Mutating a minibinder against a cytoplasmic protein from Enterobacteriaceae

Target (possibly one domain of the protein): MTMVIGQEDQKCCPACNSDATWQNRDTAWLIRCPMCETFLIRNSTIEILRSDVVYRTLAGDLLKQEGGCDYMLTRGRLANFAKTQLPKSKFQEYFPGDNYE

Starting binder: MSAFEIEVFERNIRKLKSPRDRRRFQRMANRFTRAKNNGEADAMLDAFDKAMDAVWKLIKAQQ

Predicted complex (target, then binder):
């Protein structure tokens, strides 16, 4: 059995909305964005980003610092970064199941 | 998780300086590969993402 993964789609980056390329990698997308570099992301995390600009801003800032080849943007990494970016009350609003510290 | 994602995980493992950590996470990578080959990849997705995060945290700590 052989499976060729991914055709390239031209779609806006889920973090910064710049023109980007998306490659389907079965359970994740490989995103190439001029602002956020290359990263992997799952549909469930994309849904989080689409739900509120605060998540997108966090994601864009995080990817500028840590993104690149072989990086996966996960909800966990987003939450960890948010602890350093948001006051406690905002963190609890956007990550209600997570421990601020 | 796909074979591509497991390959990414293994490339990250190779960045770890500790041979003990590389062996530990390589065993996890082998379990993920078996799960994918057995059609159980979706059941392991959360564990895979946590493993990816754990390796990344160690990579950052080495800097």
């Amino acid at each position: 059995m052989t499976m060729v993964i991914g055709q390239e789609d031209q779609k806006c980056c889920p973090a910064c909305n710049s023109d980007a390329t998306w490659q389907n990698r079965d359970t994740a997308w490989l995103i190439r964005c001029p602002m956020c570099e290359t990263f992997l992301i799952r549909n469930s995390t994309i849904e989080i980003l689409r739900s509120d600009v605060v998540y997108r801003t966090l994601a864009g800032d995080l990817l500028k610092q840590e993104g690149g080849c072989d990086y996966m943007l996960t909800r966990g990494r987003l939450a960890n970064f948010a602890k350093t970016q948001l006051p406690k009350s905002k963190f609890q609003e956007y990550f209600p199941g997570d421990n601020y510290e | 998780m796909s074979a591509f994602e497991i390959e990414v995980f293994e490339r990250n493992i190779r960045k770890l300086k500790s041979p003990r950590d590389r062996r530990r996470f390589q065993r996890m990578a082998n379990r993920f590969t078996r799960a994918k080959n057995n059609g159980e990849a979706d059941a392991m997705l959360d564990a895979f993402d946590k493993a990816m995060d754990a390796v990344w945290k160690l990579i950052k700590a080495q800097q």

The structures and binding effects below may be plausible, but all are computed and none is measured.

The first design combines K36Y and D49E, and predicted binding comes out far weaker than for the starting binder, our initial reference. K36, in binder helix 2, has no lasting contact with the target. D49, in helix 3, forms a salt bridge with target R42, and glutamate keeps that charge on a longer arm. The mutant has no reliable modelled pose, and the old contacts do not explain so large a loss.

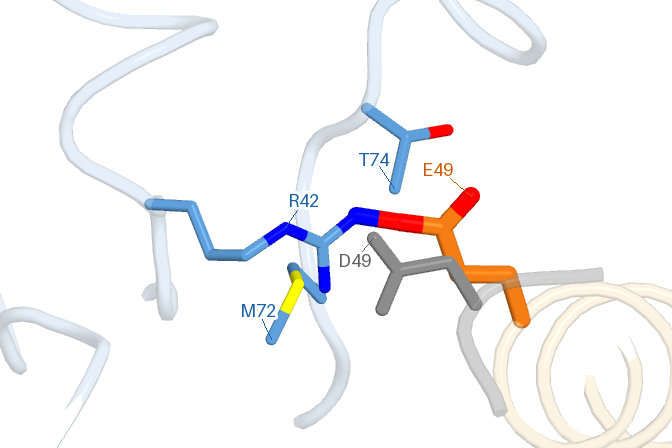
D49E near target R42, M72 and T74, with the old side chain in gray, the new one in orange and target residues in blue. The close-ups each come from a single predicted structure, whose polar contacts are dashed; a bond that most other predictions lack is treated as absent in the text.

After D49E and M52S, predicted binding deteriorates. M52, also in helix 3, hydrogen bonds to target R77 through its backbone, which serine could do as well, although it gives up methionine's hydrophobic bulk. The binder cannot be placed with confidence, so the fate of that bond and of the R42 salt bridge is unclear.

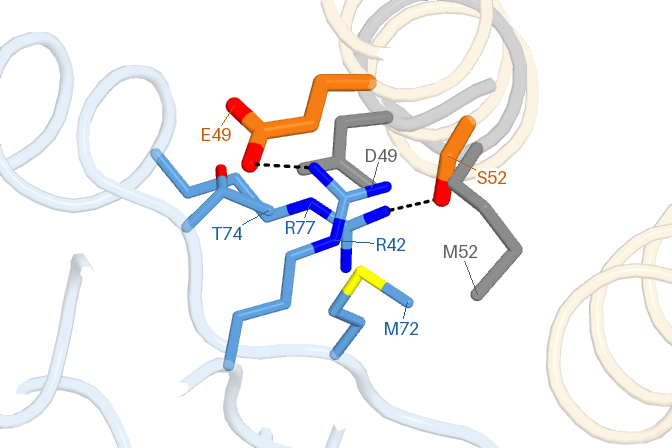
D49E and M52S with target R42, T74 and R77.

Engineered into the reference, E5D and F48K greatly loosen predicted binding. E5, in helix 1, hydrogen bonds to target T27 and the A28 backbone, pairs with R42 and rests against M72. Aspartate may be too short to reach them all. F48, in helix 3, only grazes R42, but lysine would put a like charge near that arginine. No dependable pose emerges to separate these explanations.

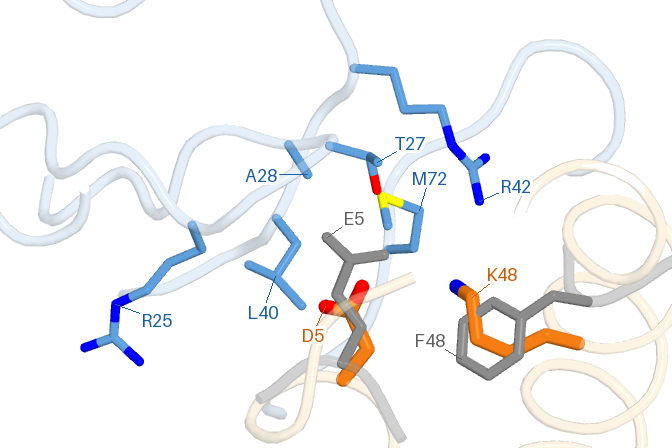
E5D and F48K with target T27, A28, R42 and M72.

With M1Q and D53G, computed binding is far weaker than for the reference. The binder's N-terminal M1 only brushes target T27 and R42, whereas D53, in helix 3, hydrogen bonds to target T74 and forms a salt bridge with R77. Glycine can make neither side-chain interaction and tends to destabilize helices. That makes D53G the likelier culprit, although the pose is uncertain and the mutations come together.

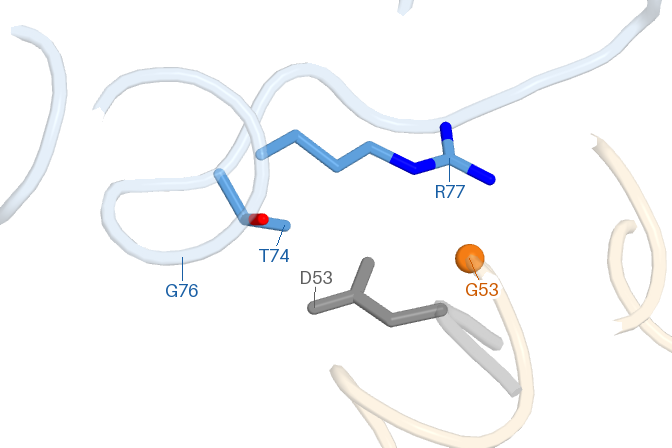
D53G beside target T74, G76 and R77.

Predicted binding after F4E and K60L falls sharply, with no trustworthy pose. F4, in helix 1, lies against R25 and L40 on the target's strands, a surface that should suit a hydrophobic ring better than a carboxylate. K60, late in helix 3, forms a salt bridge with target E66 that leucine cannot make. Either loss could matter.

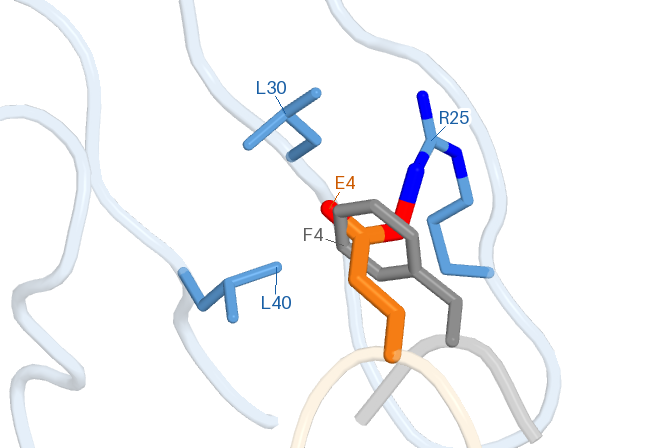
F4E with target R25, L30 and L40.

Introducing N12H and F48V is predicted to loosen binding greatly. N12, in helix 1, hydrogen bonds to the backbone of D70 in a target loop, and histidine's ring may not match the amide's geometry. Valine at 48 is smaller than phenylalanine and less comfortable in a helix. Both explanations are guesses, since the modelled complex is unreliable.

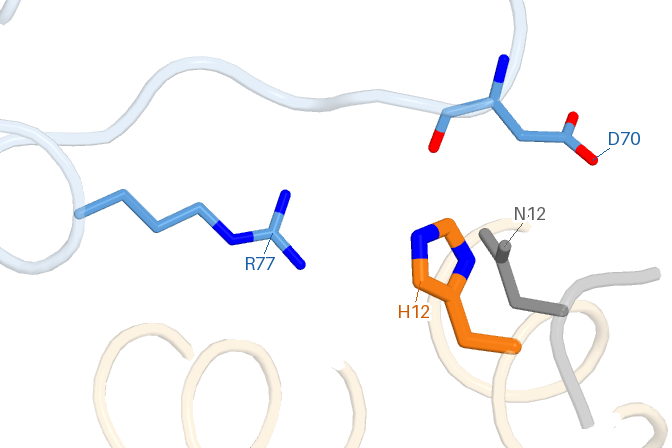
N12H near target D70 and R77.

With M1D and F4W, predicted binding comes out far below the reference, again without a credible pose. Tryptophan keeps binder position 4 aromatic but may be too large for the space by target R25 and L40. Aspartate adds a charge at the binder's lightly engaged N-terminus, and its share of the loss is unknown.

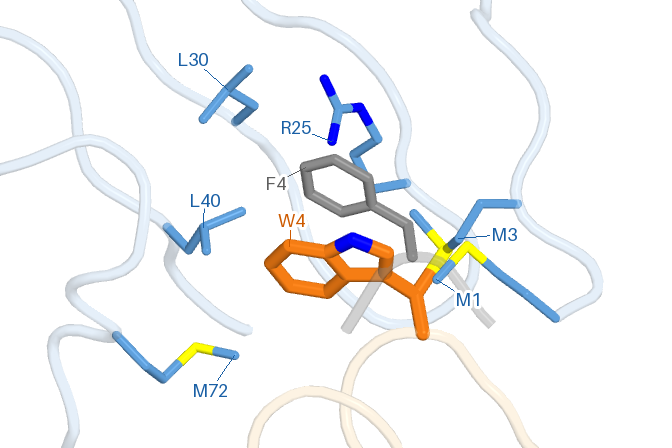
F4W with target R25, L30 and L40.

After D49E and M52A, predicted binding improves, and this design becomes the reference. E49 keeps the salt bridge with target R42 and also reaches T74, while A52 retains the backbone hydrogen bond to R77. In helix 1, E5 gains contact with target L40 and R42, and V8 with M72, though hydrogen bonds to target R25, T27 and A28 are lost. The earlier D49E and M52S design differs only at 52, so alanine is favored over serine in this setting, perhaps because it better supports the helix.

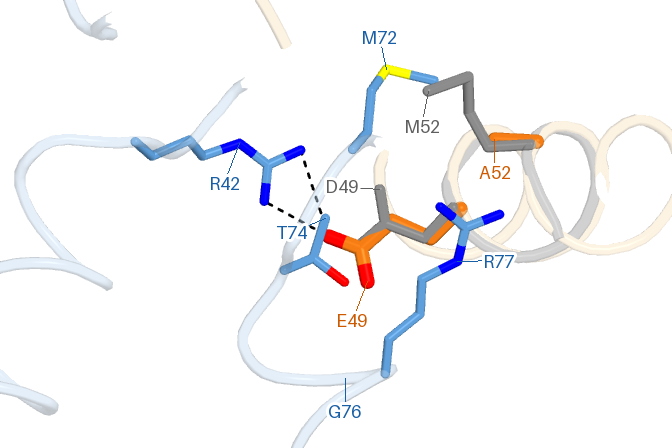
D49E and M52A with target R42, T74 and R77, the old binder overlaid on the new pose.

Added to this reference, V8I and L45A tighten predicted binding, and both are carried forward. In helix 1, I8 keeps valine's contacts with target D70 and M72 but loses L40. In helix 3, L45 had been only skimming target R42, whereas A45 hydrogen bonds to it through the backbone, possibly because the smaller side chain allows a closer approach. Binder M1 and S2 gain contacts along target R25 to T27, while K15 and W56 lose some around target E66 to C69.

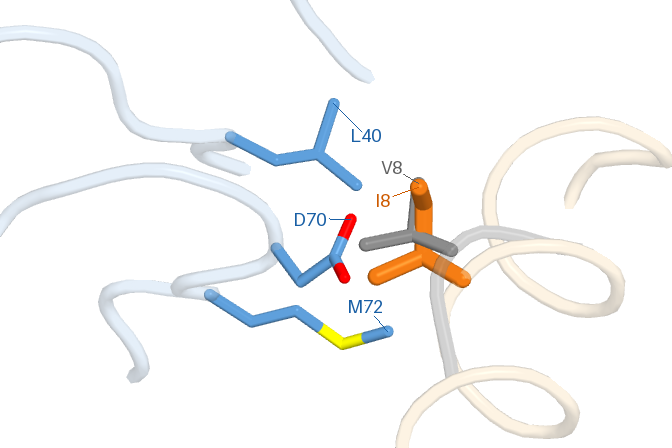
V8I with target L40, D70 and M72.

With S2Q and D53Y, binding is computed to be far weaker than for the reference, and the pose is unresolved. S2, in the binder's N-terminal loop, touches target D26 and hydrogen bonds to the R25 backbone and T27, where glutamine may be too long. Tyrosine at 53 removes the charge that pairs with target R77. Glycine and tyrosine both accompany large losses here, suggesting that the carboxylate matters.

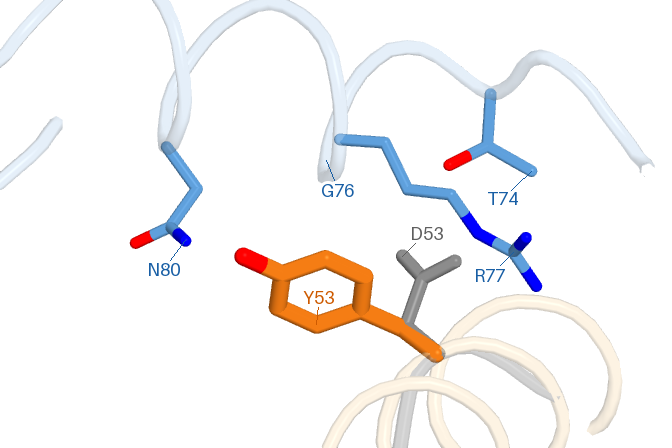
D53Y with target T74 and R77, the variant overlaid on the earlier design's pose.

Predicted binding after A45L and E49D, which restore two starting residues, gets worse. L45 leans on target R42 without the backbone hydrogen bond, and D49 keeps its salt bridge to R42 but no longer reaches T74. Binder M1 and S2 lose hydrogen bonds to target R25 and T27, while K15 and W56 regain their contacts. This supports keeping A45 and E49 as a pair, without saying which matters more.

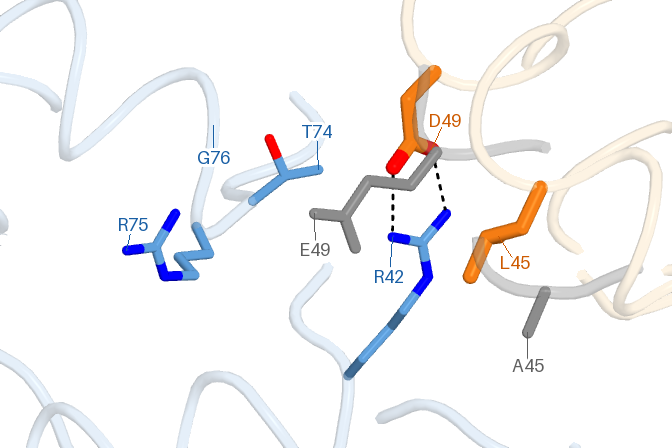
A45L and E49D with target R42 and T74.

Built into the reference, W56S and K60N greatly weaken predicted binding, leaving no convincing pose. W56, in helix 3, hydrogen bonds to target E66 and lies against Y71 and R77, a surface much too broad for serine to cover. Asparagine at 60 also gives up the salt bridge with E66, so this end of the helix probably loses much of its hold.

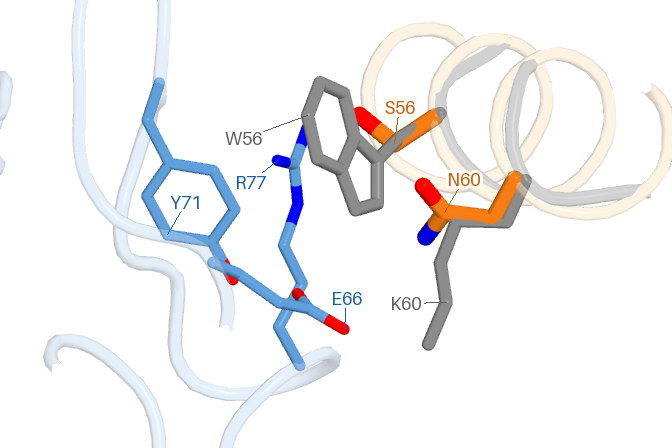
W56S and K60N with target E66, Y71 and R77, the variant overlaid on the earlier design's pose.

With F48L and A52S, predicted binding comes out stronger, giving a new reference. F48 had come to rest against target M72, whereas L48 makes only slight contact with R42. S52 keeps the backbone hydrogen bond to target R77. Binder I8 trades M72 for L40, E5 loses L40, and W56 gains contact with E66. These shifts do not clearly explain the gain. Serine at 52 was part of a weaker design earlier, so its effect may depend on its neighbors, or F48L may outweigh it.

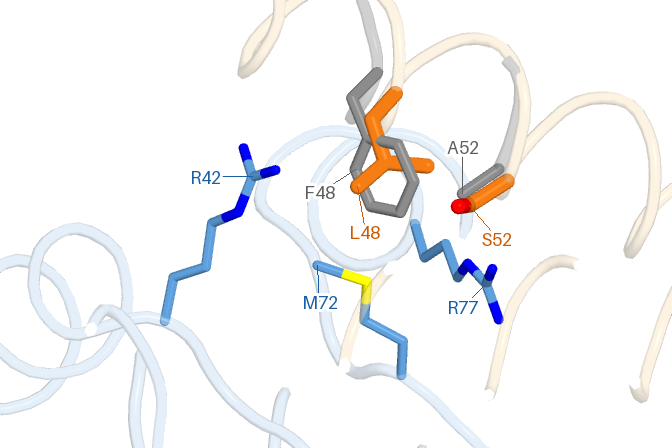
F48L and A52S with target R42, M72 and R77.

After M1H and E5S, predicted binding drops steeply and the binder's placement is uncertain. M1 bonds to target T27 through its backbone, which histidine could also do. Serine at 5, however, cannot replace glutamate's salt bridge with target R42. Together with the E5D design, this suggests that both length and charge count, although neither mutation appears alone.

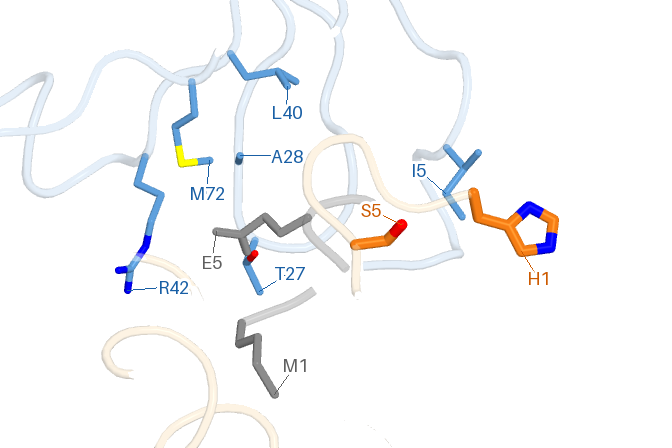
M1H and E5S with target T27, A28 and R42.

Made in the reference, K15R and A45L loosen predicted binding. K15, in helix 1, forms a salt bridge with target D70, while R15, despite its like charge, just brushes C69. L45 touches target R42 and this time keeps the backbone hydrogen bond, so leucine does not simply block it. Binder S52 gains a hydrogen bond to R77, but S2 loses one to T27, and E5 loses close contact with A28 and R42. Both returns to L45 coincide with lost N-terminal contacts, hinting that its bulk shifts how the binder sits.

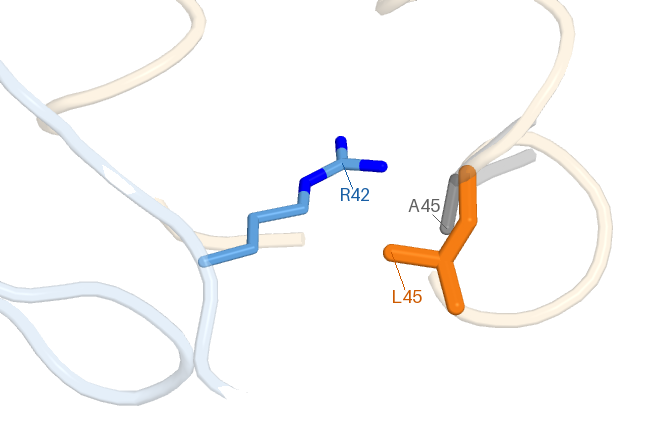
A45L beside target R42.

With W56E and K60R, computed binding is far weaker than for the reference, and no reliable pose is found. Glutamate removes the ring that lies against target Y71 and R77 and brings a negative charge near E66. Arginine at 60 could in principle still pair with E66, so W56E is the more likely cause.

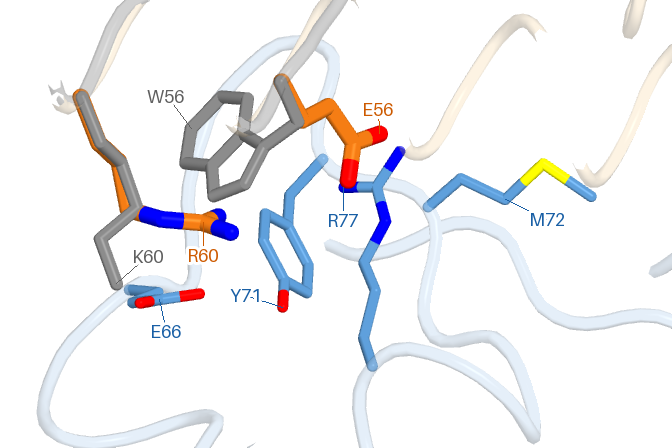
W56E and K60R with target E66, Y71 and R77, the variant overlaid on the earlier design's pose.

The best design overall is the one that added F48L and A52S. Relative to the start it carries V8I, L45A, F48L, D49E and M52S, and it is predicted to bind far better, with a confidently modelled interface.

Final binder: MSAFEIEIFERNIRKLKSPRDRRRFQRMANRFTRAKNNGEADAMADALEKASDAVWKLIKAQQ

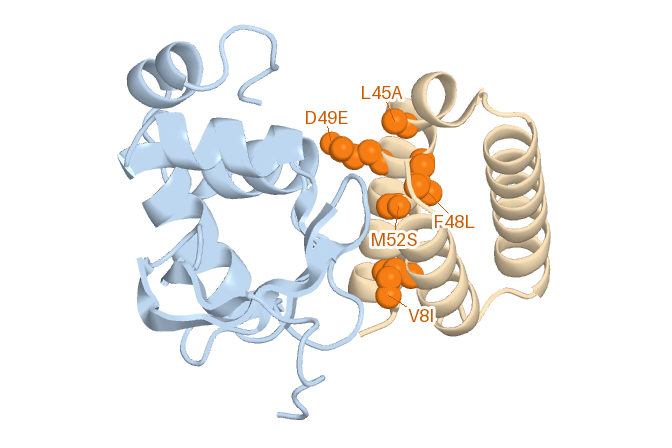
The whole final complex, with the target in pale blue, the binder in pale orange and side chains that differ from the start as orange spheres.

For this target, the predictions favor a binder that meets its charged residues from helices 1 and 3. That means glutamates at binder positions 5 and 49 for target R42, aspartate at 53 for T74 and R77, and lysine at 60 for E66. Binder R11 and K15 pair with the side chain of target D70, while N12 bonds to its backbone. Hydrophobic contact comes from F4 against target R25, L30 and L40, I8 against L40 and D70, and W56 against Y71 and R77.

The predictions also favor small residues at binder positions 2, 45 and 52, with leucine at 48. They argue against shortening E5, removing the charge at 53, replacing W56 with a polar residue, or making position 4 acidic or bulkier. Even conservative swaps deserve caution, and because every design changes two residues, these single-position preferences remain inferences.